Designing a minibinder against a DbpA RNA binding domain

The surface covered by this binder combined a hydrophobic helical patch with a stretch of strand whose backbone was open to hydrogen bonding, with charged residues around the edges. It belonged to a DbpA RNA binding domain-containing protein from Eubacteriales.

Target sequence: MHSEVTRIYLNAGKKKKIRIIDIVGTFSNIKGINNEDIGVIEVHDLYSYVDVLNYKGEKFLKDYNQINIKKKLVKVRRDNKI

Starting binder, 81 residues: MTIEELVRIVGELLEPENRRRFRRMVRQYRRGIEGISEAKEYEDQRFFRENLSSEGYLYYLRLLSLLQDEDDRRRRRRRAQ

The two are predicted to dock like this:
């Protein structure tokens, strides 16, 4: 079951100096993800969310369980809360 | 880029009927993001995502990042006093 929008959980936030613009820059350079695929971004103290649009998020999650943001390895997973 | 430059850019990219809401949002966030509910923050981002091109929305996200940085600096100063 593939939804148009996938909310991605990132295990990093403000405590690791992650900003919205860092997430934008990282995701816009991920294979298969373009600027128009980036949706709502929330940055909290210890974690973040990013919405990936246009059915691209599930394909991203098949290929990645972690990514580099600001030279830090950040775990990614689907946010199962709807 | 500065907050003022980004406010001008995003405002110019929005249809006229959405500019008042946008400016009000900027004023509210500059007073303190801590006082704005997570639901309102999400709703604001969704609204502007739907009312800007993808390029315009990236300018909006840059602006939002700077607003959060400003708010973080302001809160740090209050704790130090």
């Amino acid at each position: 079951m593939h939804s148009e929008v996938t909310r991605i959980y990132l295990n990093a936030g403000k405590k690791k100096k992650i900003r919205i613009i860092d997430i934008v820059g990282t995701f816009s350079n991920i294979k298969g993800i373009n600027n128009e695929d980036i949706g709502v971004i929330e940055v909290h103290d210890l974690y973040s969310y990013v919405d990936v649009l246009n059915y691209k998020g599930e394909k991203f999650l098949k290929d990645y369980n972690q990514i580099n943001i600001k030279k830090k390895l950040v775990k990614v997973r689907r946010d199962n809360k709807i | 880029m500065t907050i003022e430059e980004l406010v001008r850019i995003v405002g110019e990219l929005l249809e006229p009927e959405n500019r008042r809401r946008f400016r009000r949002m900027v004023r509210q966030y500059r007073r303190g993001i801590e006082g704005i509910s997570e639901a309102k923050e999400y709703e604001d981002q969704r609204f502007f995502r739907e009312n800007l091109s993808s390029e315009g929305y990236l300018y909006y996200l840059r602006l939002l990042s700077l607003l959060q940085d400003e708010d973080d600096r302001r809160r740090r100063r209050r704790r130090a006093q």

At the start, binder helix 3 lay against target Val40, Ile41 and His44, while helix 4 covered target Ile20, Ile21 and Val24. Each round altered the best design so far, called the reference, and was compared with it. All structures and outcomes here were computed, and none was measured in a laboratory. Residues belong to the binder unless marked as the target's.

Round 1. With p.Arg49Ile, p.Tyr57Phe and p.Leu58Gln engineered in, the binder was predicted to be a far looser partner. Arg49 and Tyr57 had hydrogen-bonded to the backbone of target Glu36 and Gly39, respectively, and Leu58 had rested on target Asn35. Neither isoleucine nor phenylalanine can make such side-chain bonds, but the variant could not be placed reliably, so the cause remained uncertain.

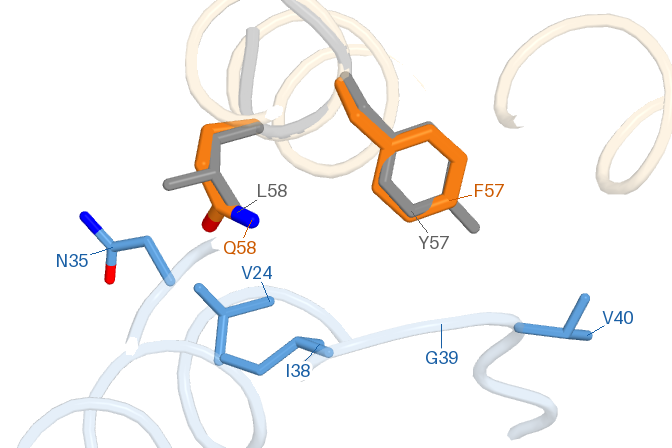
Changes p.Leu58Gln and p.Tyr57Phe overlaid on the earlier pose near target Asn35 and Gly39, with old side chains gray, new ones orange and target residues blue. Dashes in these pictures mark polar contacts in a single prediction; the text goes by what most predictions agree on, which may be fewer bonds.

Round 2. For the p.Glu38Gln, p.Leu61Phe and p.Ser65Ala variant, the modelled interface bound far worse. Glu38 had touched target His44, Leu61 had sat against target Ile20 and Val24, and Ser65 had grazed the same helical patch. A rigid ring at 61 may have fitted poorly, although no dependable pose emerged to show it.

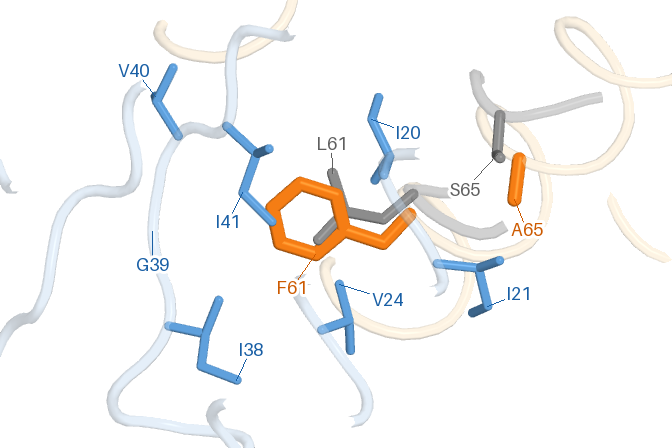
Changes p.Leu61Phe and p.Ser65Ala near target Ile20, Ile21 and Val24.

Round 3. In the p.Tyr42Lys, p.Leu61Val and p.Asp69Leu variant, predicted recognition was far poorer than in the reference. Tyr42 had covered target Val40 and hydrogen-bonded to target Asp51, while Asp69 had hardly reached target Arg19. The new contacts were unresolved, but valine may have been too short to replace Leu61 on the hydrophobic patch.

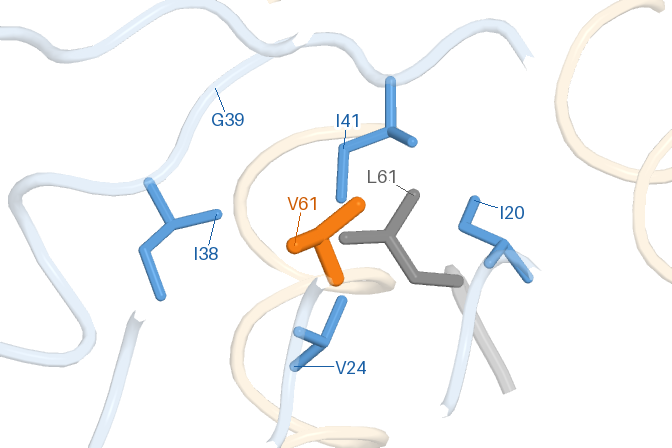
Change p.Leu61Val near target Ile20 and Val24.

Round 4. The p.Tyr42Arg and p.Ser54Ala changes boosted predicted affinity, and both entered the reference. Arg42 traded tyrosine's contacts for a salt bridge with target Glu42, at the cost of approaching the positive target Arg7. Ala54 lay against target Glu36, as serine had. The bridge plausibly outweighed the repulsion, though neither change was tested alone.

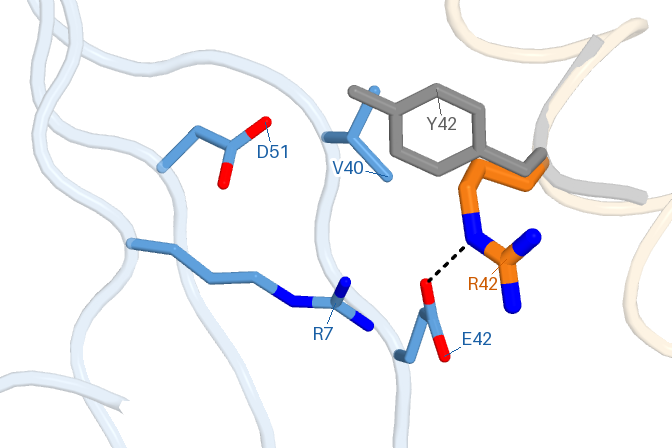
Change p.Tyr42Arg among target Arg7, Val40, Glu42 and Asp51.

Round 5. Given p.Glu38Met and p.Tyr57Phe, the binder was expected to hold the target about as tightly as before, and the reference stood. Met38 kept the contact with target His44 and added target Glu42. Phe57 stayed on target Gly39 without the hydrogen bond, while Arg49 regained its bond to the backbone of target Glu36. The gains and losses may have been small, or may have cancelled.

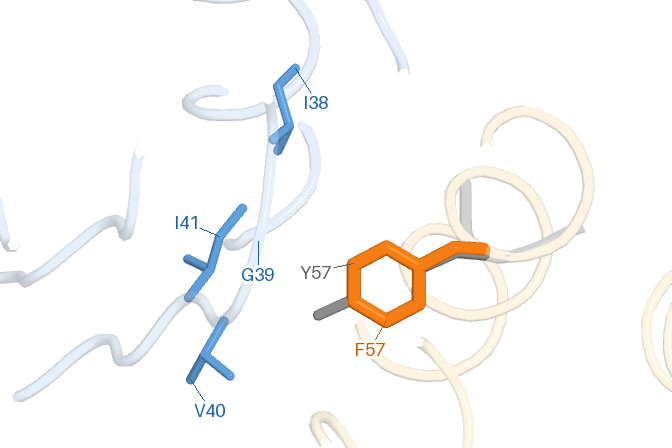
Change p.Tyr57Phe beside target Ile38, Gly39 and Val40.

Round 6. For the p.Arg49Lys and p.Ala54Ile variant, computed binding was far worse. In the reference, Arg49 lay on target Gly39 and Leu53, and Ala54 on target Glu36. The variant found no convincing placement. Because lysine preserved the charge, its shorter reach or the branched bulk at 54 seemed likelier explanations.

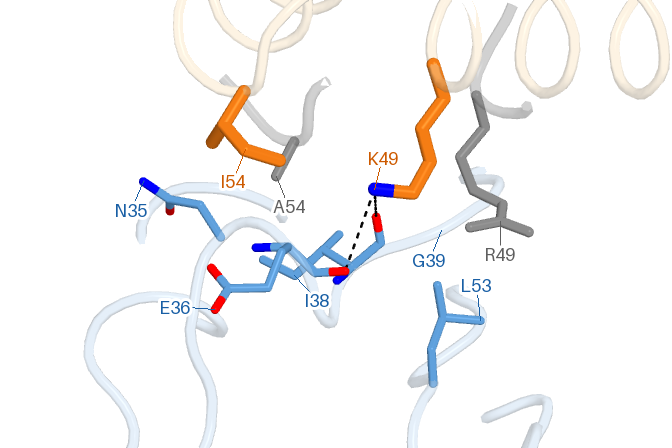
Changes p.Arg49Lys and p.Ala54Ile near target Glu36, Gly39 and Leu53.

Round 7. In the p.Glu38Met, p.Glu50Ala and p.Leu58Ile variant, predicted recognition was greatly improved, and all three were carried forward. Met38 again spanned target Glu42 and His44, replacing a negative charge near an acidic residue. Ile58 kept leucine's contact with target Asn35 and also reached target Val24. Position 50 had no stable partner before or after. Elsewhere, Ser65 settled onto target Ile20 as Gln68 drew away, and Arg75 no longer sat near the like-charged target Lys14. Broader packing and less repulsion probably helped, but the contributions could not be separated.

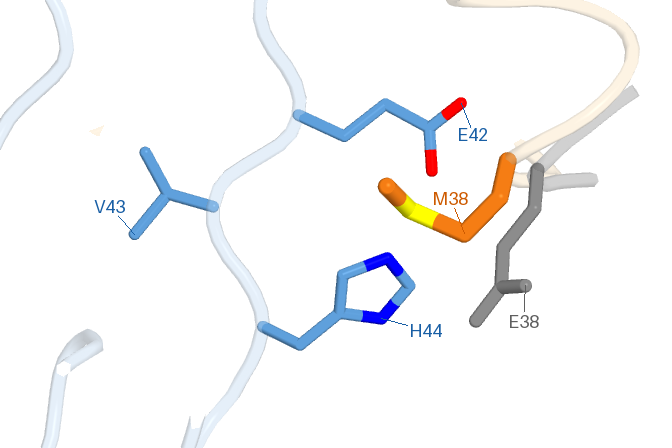
Change p.Glu38Met beside target Glu42, Val43 and His44.

Round 8. The p.Met38Lys, p.Arg46Val and p.Leu61Tyr changes severely compromised predicted affinity. Lys38 retained target His44 but lost target Glu42, and position 46 remained marginal. Tyr61 kept leucine's contacts, added target Ile38 and Ile41, and hydrogen-bonded to the backbone of target Ile38 and Gly39. Arg42 even gained a bridge to target Asp51. However, Tyr57 lost its backbone bond, Ile58 left target Val24, Ser65 left target Ile20, and Arg75 returned toward target Lys14. The larger ring may have made its contacts at its neighbours' expense.

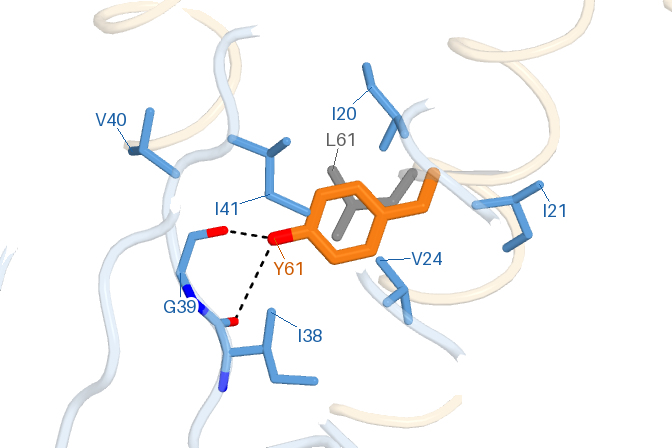
Change p.Leu61Tyr among target Ile20, Val24, Ile38, Gly39 and Ile41.

Round 9. With p.Arg42Asp, p.Arg46Trp and p.Ala54Lys built in, the binder was modelled as a much looser partner, in a different pose. Position 42 exchanged its bridge to target Glu42 for one to target Lys14. Trp46 found no steady contact, and Lys54 left target Glu36 and only skimmed target Val40. An acid facing target Glu42 may have disfavored the original arrangement.

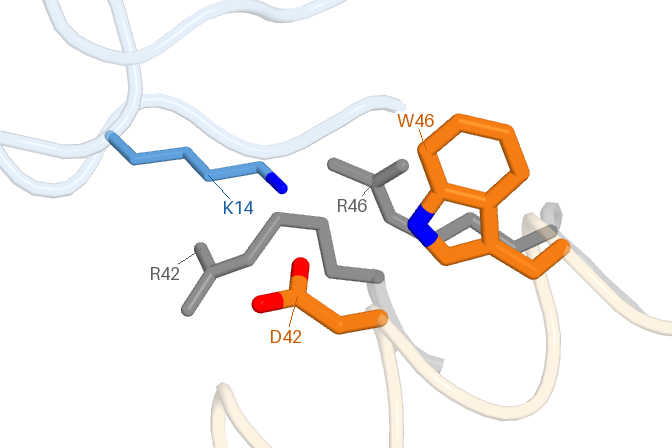
Changes p.Arg42Asp and p.Arg46Trp with target Lys14, the old binder overlaid on the new pose.

Round 10. For the p.Arg42His, p.Arg49Val and p.Ala54Glu variant, the interface was predicted to bind far worse, and its geometry was uncertain. Histidine, shorter and mostly neutral, would be a weak substitute in the bridge to target Glu42. Valine might not reach target Leu53 as Arg49 had, and Glu54 would put an acid against target Glu36.

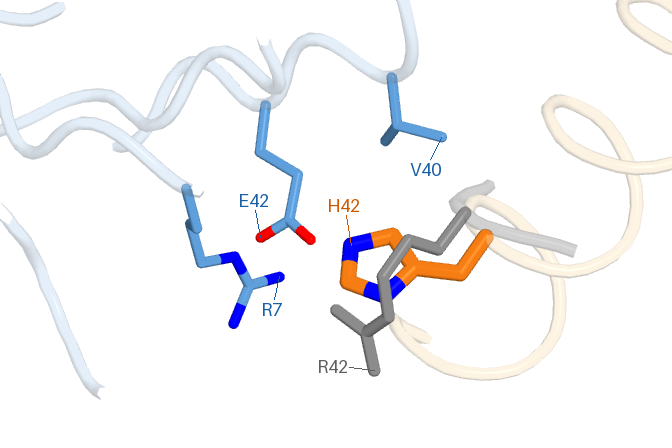
Change p.Arg42His overlaid on the earlier pose near target Arg7, Val40 and Glu42.

Round 11. In the p.Arg42Gln and p.Arg62Leu variant, computed recognition was far poorer. Leu62 rested on target Ile21, just as arginine had. Gln42 lost contact with target Val40 and offered target Glu42 a neutral hydrogen bond in place of the salt bridge. The contacts therefore suggested position 42 as the likelier cause.

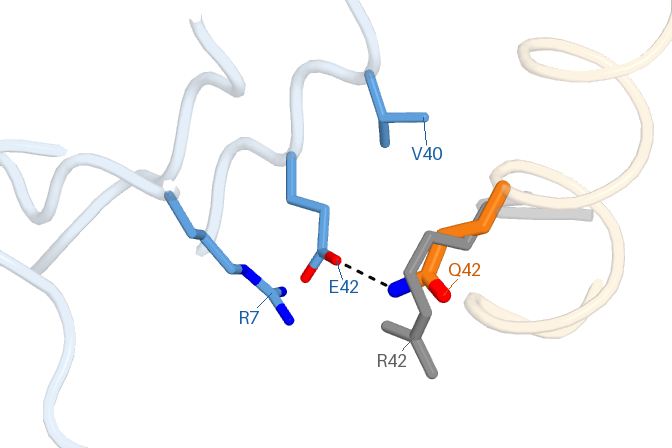
Change p.Arg42Gln near target Arg7, Val40 and Glu42.

Round 12. The p.Tyr57Phe, p.Arg62Ile and p.Gln68Ile changes raised predicted affinity and joined the reference. Phe57 gave up its hydrogen bond but stayed on target Gly39. Ile62 took over arginine's contact with target Ile21, and Ile68 brushed target Lys14 and Ile20, remaining as peripheral as glutamine. The contacts alone did not explain the gain, though nonpolar side chains may cost less to bury beside the target's isoleucines.

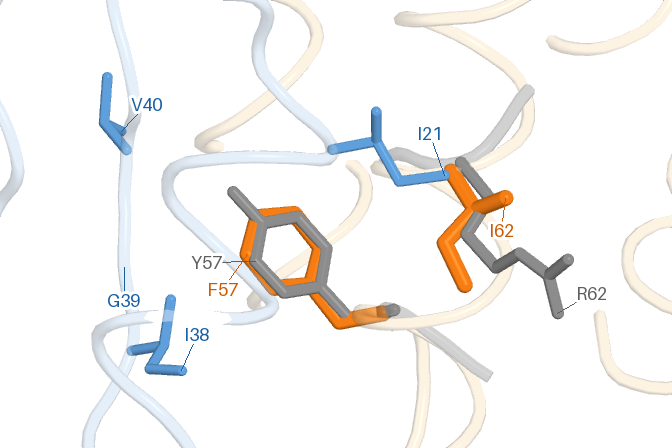
Changes p.Tyr57Phe and p.Arg62Ile near target Gly39 and Ile21.

Round 13. Carrying p.Arg42Gln, p.Arg46His and p.Arg49Ile, the binder was expected to be a far looser partner. Arg42 had bridged to target Glu42, Arg46 had grazed target Val40, and Arg49 had bonded to the backbone of target Glu36. No trustworthy pose emerged, perhaps because helix 3 lost too much polar anchoring at once.

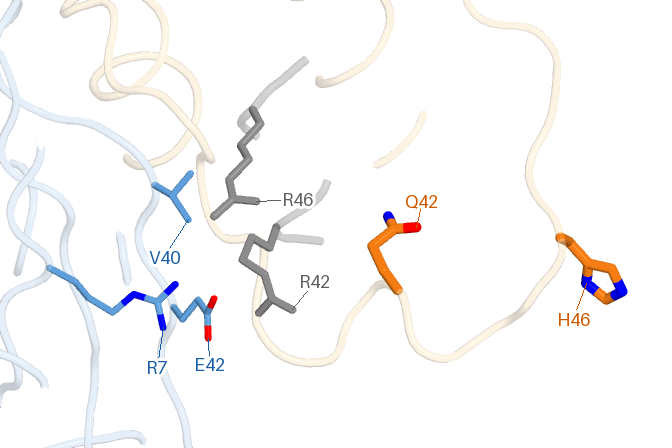
Changes p.Arg42Gln and p.Arg46His overlaid on the earlier pose near target Arg7, Val40 and Glu42.

Round 14. For the p.Arg42Gln and p.Arg46Ala variant, modelled binding was far worse. Ala46, like arginine, scarcely met target Val40. Gln42 again lost its packing on that valine and reduced the bridge with target Glu42 to a hydrogen bond. Repeating the result of round 11 with a different companion change strengthened the case for Arg42.

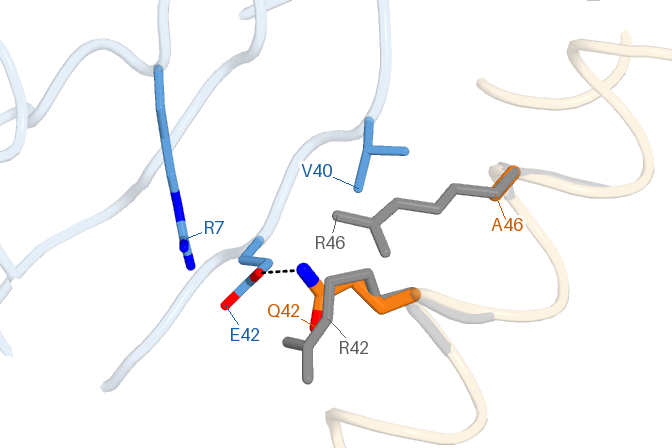
Changes p.Arg42Gln and p.Arg46Ala near target Arg7, Val40 and Glu42.

Round 15. In the p.Asn18His, p.Arg49His and p.Arg76Ala variant, predicted recognition roughly equalled that of the reference, which was retained. Positions 18 and 76 made no lasting target contact in either design. His49 lost the backbone bond to target Glu36 and only skimmed target Ile38 and Leu53, while Arg42 slipped off target Val40. Those lost contacts therefore appeared dispensable in this setting.

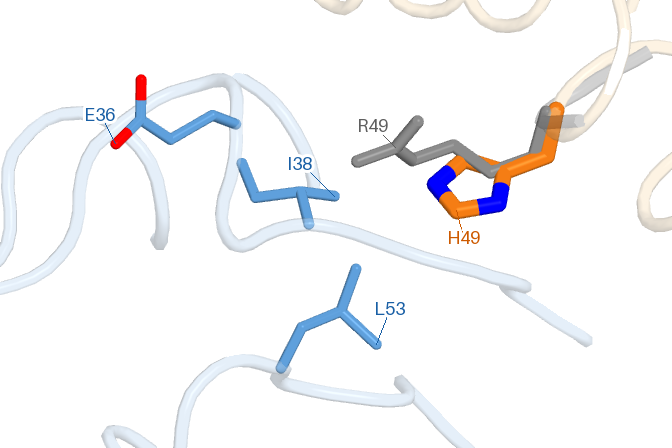
Change p.Arg49His near target Glu36, Ile38 and Leu53.

Round 16. The p.Met38Arg, p.Arg42Leu and p.Ala54Phe changes sharply reduced predicted affinity and left the pose undetermined. Leucine could not form a salt bridge with target Glu42. Phenylalanine may have crowded target Glu36 where alanine had fitted, and Arg38 may not have reproduced methionine's packing against target Glu42 and His44.

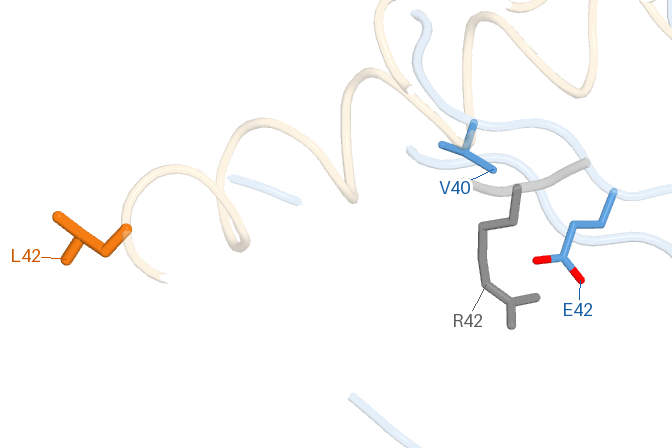
Change p.Arg42Leu overlaid on the earlier pose near target Val40 and Glu42.

The best design overall came from round 12 and carried p.Glu38Met, p.Tyr42Arg, p.Glu50Ala, p.Ser54Ala, p.Tyr57Phe, p.Leu58Ile, p.Arg62Ile and p.Gln68Ile. It was predicted to bind far better than the starting binder, with a confidently modelled interface.

Final sequence: MTIEELVRIVGELLEPENRRRFRRMVRQYRRGIEGISMAKEREDQRFFRANLSAEGFIYYLILLSLLIDEDDRRRRRRRAQ

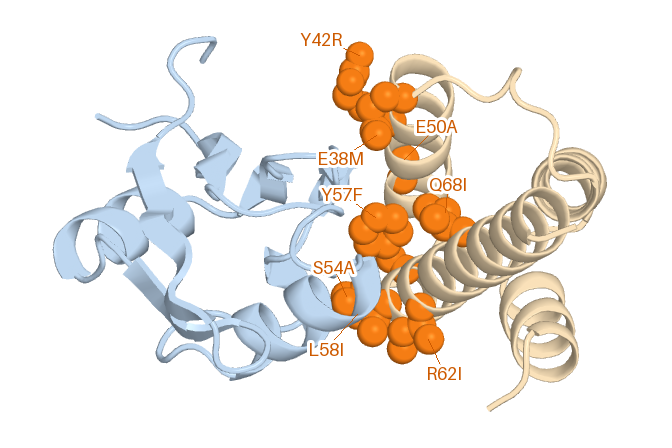
The whole final complex, with the target pale blue, the binder pale orange and side chains that differ from the start as orange spheres.

Along the target's strand, the predictions favored Arg42 pairing with target Glu42, uncharged Met38 across target Glu42 and His44, and an aromatic ring at 57 over target Gly39, with no need for a hydroxyl. Gln45, which was never varied, bonded to the backbone of target Ile41. Arg49 did the same at target Glu36, although histidine was tolerated. Over target Ile20, Ile21 and Val24, the favored surface was aliphatic, built from Ile58, Leu61, Ile62 and Leu64, with small Ser65 bonding to the backbone of target Ile21.

The predictions disfavored every variant that replaced Arg42, put something larger than alanine or serine at 54, or exchanged Leu61 for a ring or a shorter side chain. Since those changes always came with others, each warning remained an inference. Overall, the models preferred a long, positive arginine at the strand and closely fitting nonpolar side chains on the helical patch.